# Pairing with the strand edges of an NPCBM/NEW2 domain

An exposed β-strand poses a particular chemical problem. Its backbone offers hydrogen bonds, but water satisfies those too, so a binder must align its own strand while fitting side chains to the surrounding greasy and charged groups. Here an 88-residue minibinder attempts this against an NPCBM/NEW2 domain-containing protein from Actinomycetes.

Target sequence: MHAESYVDIYLGGRCTSFTAEIGVDDEVGPSGSVEFEVSADGVSRYVSPTLTGDDDAVPIAVDVAGAKVLRLKVAVGANGNAHDHADWAAATVHCGS

Starting binder: EGDYSLTLSITIEDGKFNFRIDFDEEFLSENVSSFSITSSVDEDGNQSLLITFVDKETGEEEEIYIKASAKDGDPEPKIPPSFELPNQ

All structures and binding effects here are computed estimates awaiting experimental confirmation.

The binder's first strand runs along the target from Ala86 to Cys95, and its fifth pairs with the target from Tyr6 to Tyr10. Each mutant is built on, and compared with, the best design so far, the incumbent. Substituted residues always belong to the binder.

## 1. Lys67Tyr and Asp74Glu

Lys67, in the fifth strand, pairs its backbone with target Asp8, while loop residue Asp74 has no lasting contact. Given these substitutions, the model would expect essentially unaltered binding. Tyr67 keeps the pairing, and Glu74 reaches target Tyr6 and forms a salt bridge with target Arg71. These additions bring no clear benefit, so the starting design stays.

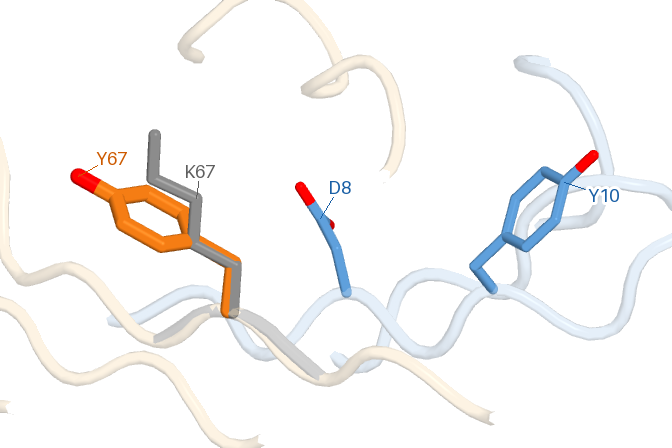
Lys67Tyr near target Asp8 and Tyr10, with the old side chain gray, the new one orange and target residues blue. The close-ups each come from a single predicted structure, whose polar contacts are dashed; the text follows the consensus of the predictions, so the two can differ.

## 2. Asp3Gln and Asp14Leu

Asp3 grazes the target's tail, Cys95 to Ser97, and loop residue Asp14 brushes target His83 and Asp84. Predicted affinity following the changes turns out much lower. Gln3 rests against target Gly96, Leu14 gains nothing, and binder Phe19 loses target Val7. Leucine may suit this polar spot poorly, but the contacts hardly explain so large a drop.

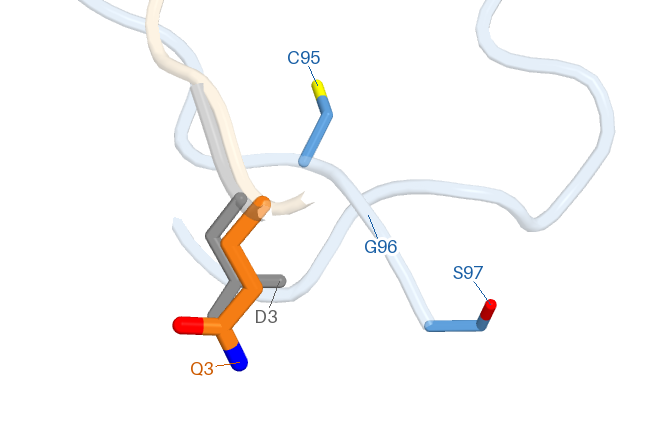
Asp3Gln beside target Cys95, Gly96 and Ser97.

## 3. Glu1Asp and Glu62Ala

The terminal Glu1 skims target Ser97, and Glu62, in the fifth strand, forms a salt bridge with target Arg14. This mutant is a weaker predicted hit than the incumbent. Asp1 has no persistent contact, and Ala62 has neither the charge nor the reach for the bridge, the likelier source of the loss.

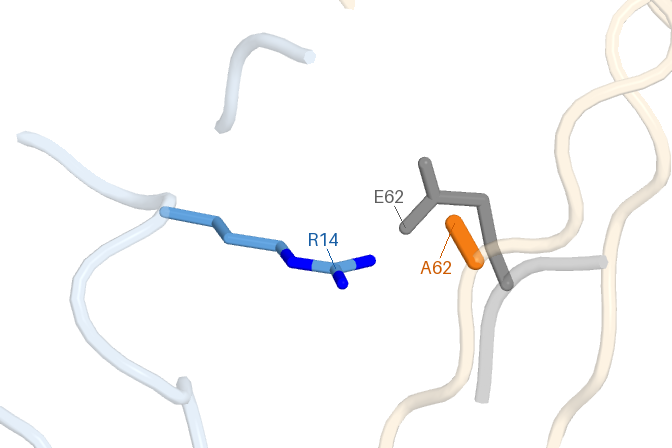
Glu62Ala opposite target Arg14.

## 4. Glu13Val and Ile64Ser

Glu13 lies against target His85 at the first strand's end, while Ile64, in the fifth, lightly contacts target Ile9, Tyr10 and Arg14. The prediction is that this pair greatly weakens binding. No reliable binding arrangement emerges. Serine may remove hydrophobic support from the fifth strand, though valine could share the blame.

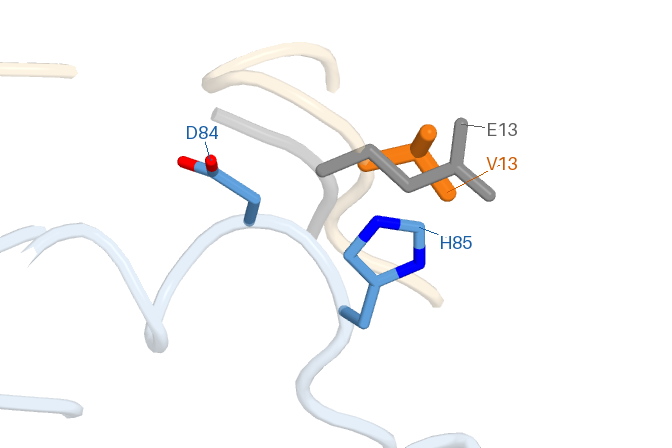
Glu13Val near target Asp84 and His85.

## 5. Tyr4Leu and Leu6Trp

In the first strand, Tyr4 pairs with target Cys95 and covers it and Gly96. Leu6 pairs with and leans on target Val93. Swapped into the incumbent, these substitutions severely impair modelled binding. The binder cannot be placed with confidence. Losing one ring while forcing in a larger one nearby plausibly spoils the strand's fit.

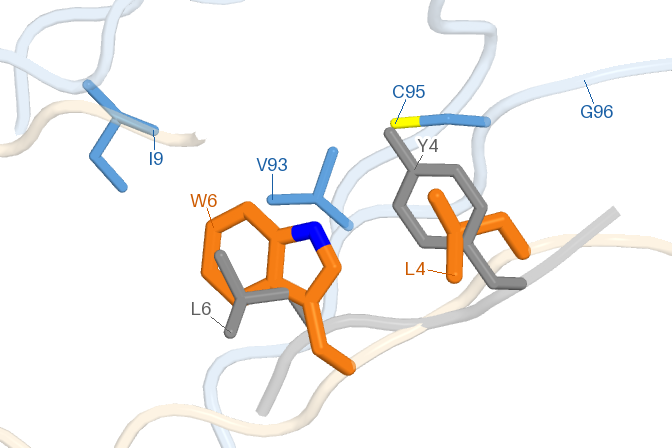
Tyr4Leu and Leu6Trp among target Ile9, Val93, Cys95 and Gly96.

## 6. Asp3Asn and Glu63Lys

Asp3 sits loosely by the target's tail, and Glu63, in the fifth strand, has a backbone hydrogen bond to target Arg14. With these substitutions, the model expects about the same binding. Asn3 stays loose, Lys63 loses the bond, and binder Gly15 gains one to target His2. The changes may offset each other, and the incumbent stands.

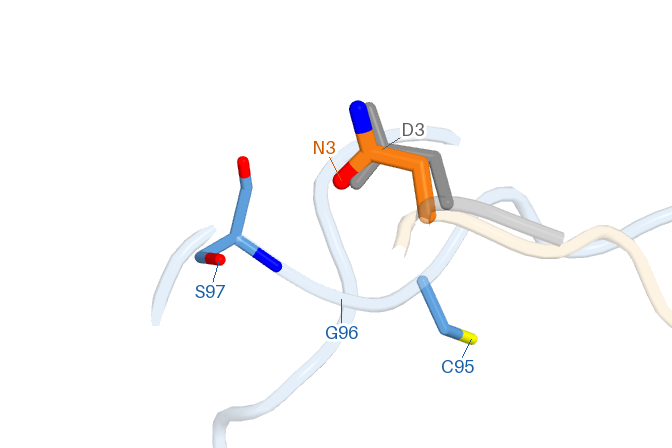
Asp3Asn alongside target Cys95, Gly96 and Ser97.

## 7. Asp3His and Lys67Phe

Asp3 only fringes the target's tail, and Lys67 holds target Asp8 through its backbone. Computed affinity turns out higher, making this mutant the incumbent. His3 hydrogen-bonds to the backbone of target Gly96 and rests against Ser97. Phe67 keeps the pairing and adds contact with target Tyr6, which Tyr67 did not make. Both rings plausibly help by covering more surface, though their contributions cannot be separated.

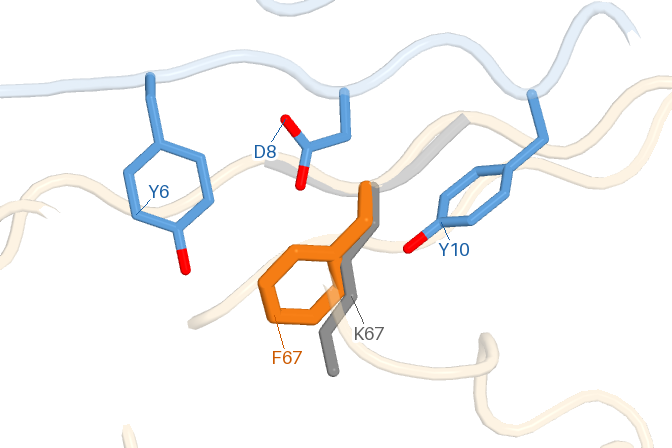
Lys67Phe with target Tyr6, Asp8 and Tyr10.

## 8. Ile10Val and Glu62Val

Ile10, midway along the first strand, touches target Val7 and Trp88 and pairs with the latter's backbone. Glu62 bridges to target Arg14. The binder with both valines is a weaker predicted hit. Val10, one carbon shorter, keeps Trp88 but loses Val7, and Val62 touches Arg14 without complementing its charge. Either loss could matter.

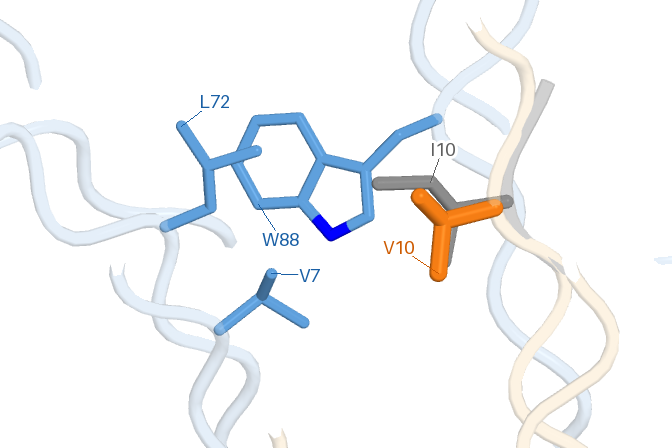
Ile10Val among target Val7, Leu72 and Trp88.

## 9. Tyr4Asp and Ile12Leu

Tyr4 pairs with and covers target Cys95. Ile12, further along the strand, pairs with target Ala86 and touches Val74. By the model's estimate, these substitutions weaken binding sharply. Both pairings survive, but Leu12 loses Val74, and binder His3 and Leu6 lose packing with target Ser97 and Val93. Backbone pairing apparently needs well-fitted side chains around it.

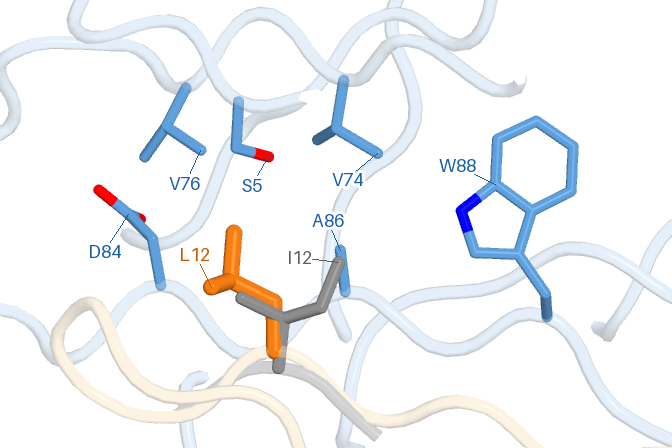
Ile12Leu surrounded by target Ser5, Val74, Ala86 and Trp88.

## 10. Leu8Pro and Ile10Val

Leu8 pairs with target Ala91 in the first strand, and Ile10 contacts target Val7 and Trp88. Introduced into the incumbent, the pair badly impairs predicted binding. The model finds no dependable complex. Proline lacks a backbone NH and distorts strands, making it the main suspect, especially as the previous Val10 mutant still docked.

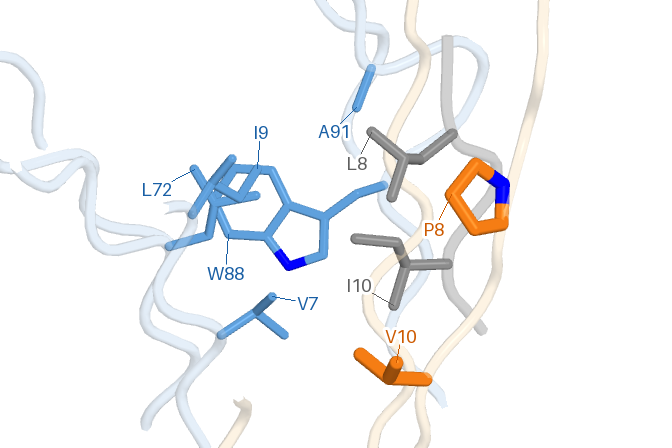
Leu8Pro and Ile10Val, overlaid on the earlier design's pose, near target Val7, Ile9, Trp88 and Ala91.

## 11. Leu8Phe and Tyr65Phe

Leu8 pairs with target Ala91, while Tyr65, in the fifth strand, pairs with and lies against target Tyr10. Given two phenylalanines, the model would expect diminished binding. Phe8 adds packing with target Ile9 and Ala91, and Phe65 retains the tyrosine's contacts. The contacts do not explain the decline, though crowding or the missing hydroxyl might.

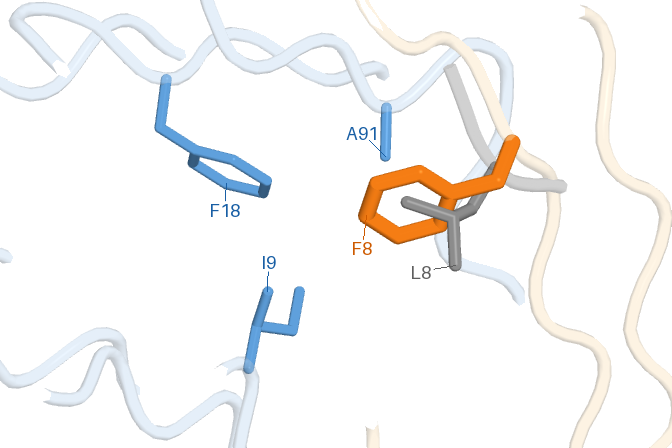
Leu8Phe near target Ile9, Phe18 and Ala91.

## 12. Ser9Asn and Glu13Arg

On the first strand, Ser9 grazes target Trp88 to Ala90, and Glu13 rests against target His85. Predicted affinity comes out higher, and this mutant becomes the incumbent. Asn9 hydrogen-bonds to the backbone of target Ala90. Arg13 keeps His85, forms salt bridges with target Asp25 and Asp87, and bonds to the backbone of target Asp84 and Ala86, although binder Thr11 loses its bond to Asp87. Reversing the charge beside an acidic patch probably drives the gain, but Asn9 may contribute.

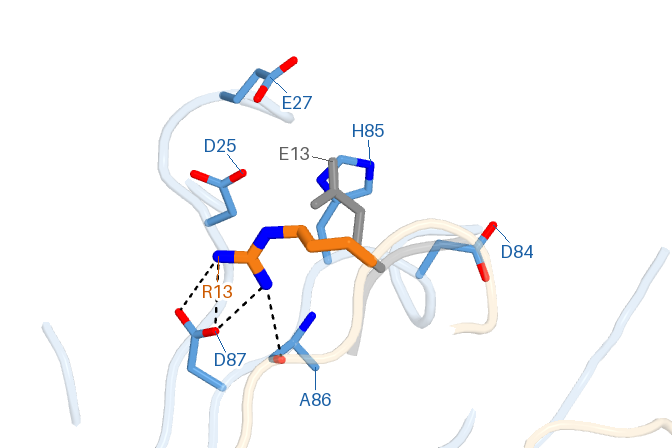
Glu13Arg with target Asp25, Asp84, His85, Ala86 and Asp87.

## 13. Phe17Tyr and Pro75Leu

Phe17, in the second strand, contacts target Ser5 and Val7. Loop residue Pro75 touches target Tyr6 and has a backbone bond to Arg71. This mutant is a weaker computed hit than the incumbent. Tyr17 adds hydrogen bonds to target Ser5 and Tyr6, while Leu75 trades proline's contacts for a backbone bond to Tyr6. Binder Ile12 also stops pairing with target His85. The new bonds may not repay hydroxyl burial or a looser loop.

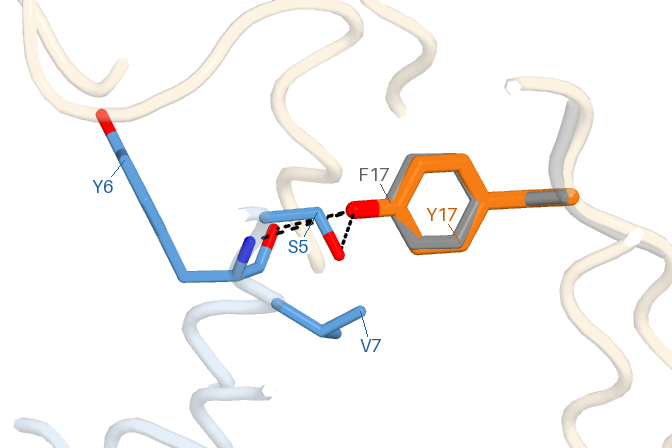
Phe17Tyr beside target Ser5, Tyr6 and Val7.

## 14. Tyr4Trp and Ala70Ser

Tyr4 covers target Cys95 and Gly96, and loop residue Ala70 skims target Glu4 and Ser5. The model suggests these substitutions weaken binding. Ser70 remains peripheral, and Trp4 keeps Cys95 but loses Gly96. Binder Leu6 loses packing with target Val93, and Ile12 and Asp14 lose target Asp84, hinting that the larger ring shifts the strand.

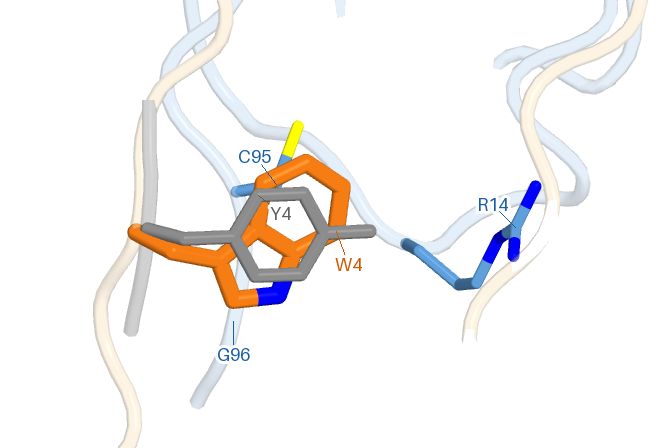
Tyr4Trp near target Arg14, Cys95 and Gly96.

## 15. Tyr4Trp and Ser29Lys

Tyr4, lying over target Cys95 and Gly96, now changes alongside Ser29, a helix residue with no regular target contact. Swapped in together, the substitutions impair modelled binding. Lys29 stays out of the interface, and the Gly96 and Val93 packing disappears again. Similar losses with different partner substitutions implicate tryptophan.

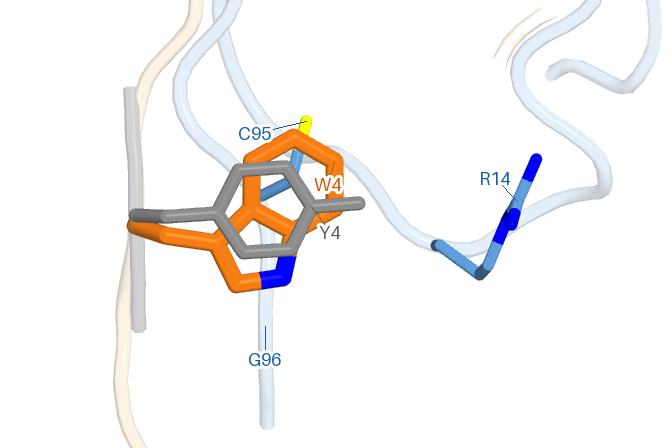
Tyr4Trp with target Arg14, Cys95 and Gly96.

## 16. Ile12Thr and Phe67His

Ile12 pairs with target His85 and Ala86 and nestles against Asp84 and Ala86. Phe67 touches target Tyr6 and pairs with Asp8. Given these replacements, the model would expect greatly diminished binding. It settles on no trustworthy placement. Making both pairing strands more polar may remove too much hydrophobic contact.

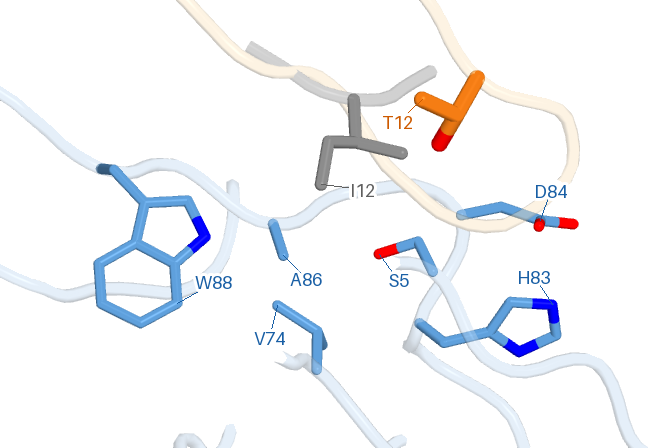
Ile12Thr, overlaid on the earlier design's pose, near target Ser5, Val74, Asp84, Ala86 and Trp88.

## 17. Leu6Asn and Ser69Phe

Leu6 pairs with and contacts target Val93, and Ser69, in the fifth strand, does likewise with target Tyr6. Predicted affinity turns out far lower. The binder docks differently, with Asn6 disengaged and Phe69 only brushing target Tyr6 and Asp8. Lost hydrophobicity on one strand and added bulk on the other could each disrupt pairing.

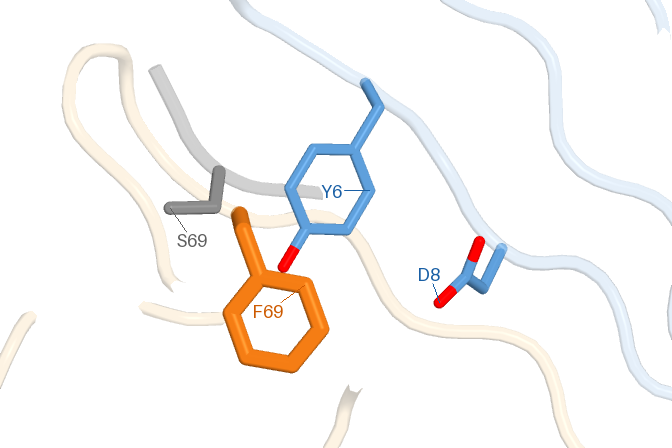
Ser69Phe near target Tyr6 and Asp8.

## What this target wants

The best design is mutant 12, carrying Asp3His, Ser9Asn, Glu13Arg and Lys67Phe. It is predicted to bind better than the start, through a confidently modelled interface.

Final binder: EGHYSLTLNITIRDGKFNFRIDFDEEFLSENVSSFSITSSVDEDGNQSLLITFVDKETGEEEEIYIFASAKDGDPEPKIPPSFELPNQ

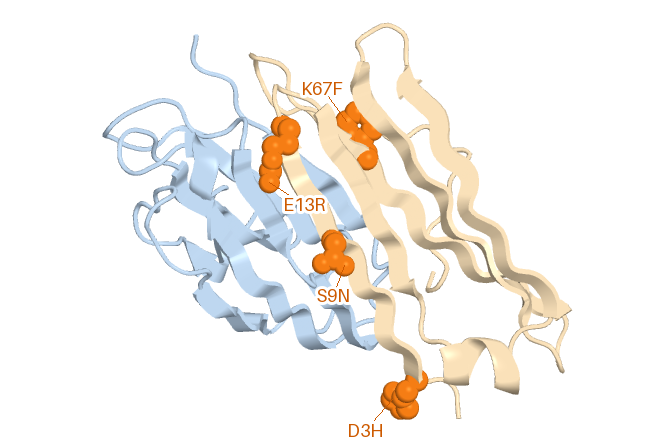
The final complex, with the target pale blue, the binder pale orange and side chains that differ from the start as orange spheres.

The predictions favor a binder that pairs with both target edges, Asp84 to Cys95 and Tyr6 to Tyr10. On the binder's first strand, they favor tyrosine at position 4, leucines at 6 and 8, and isoleucines at 10 and 12. Binder Phe17 covers target Val7, Phe67 and a small Ser69 meet target Tyr6, and Tyr65 meets target Tyr10.

Around that core, they favor complementary charges: binder Arg13 against target Asp25 and Asp87, and binder Glu62 against target Arg14. Binder His3 and Asn9 add hydrogen bonds to the target's backbone.

The predictions discourage proline within a pairing strand, polar replacements for its hydrophobic residues, and larger rings at binder positions 4, 6, 8 and 69. Extra contacts alone do not ensure a predicted gain. Because every mutant combines substitutions, these preferences for individual positions remain inferences.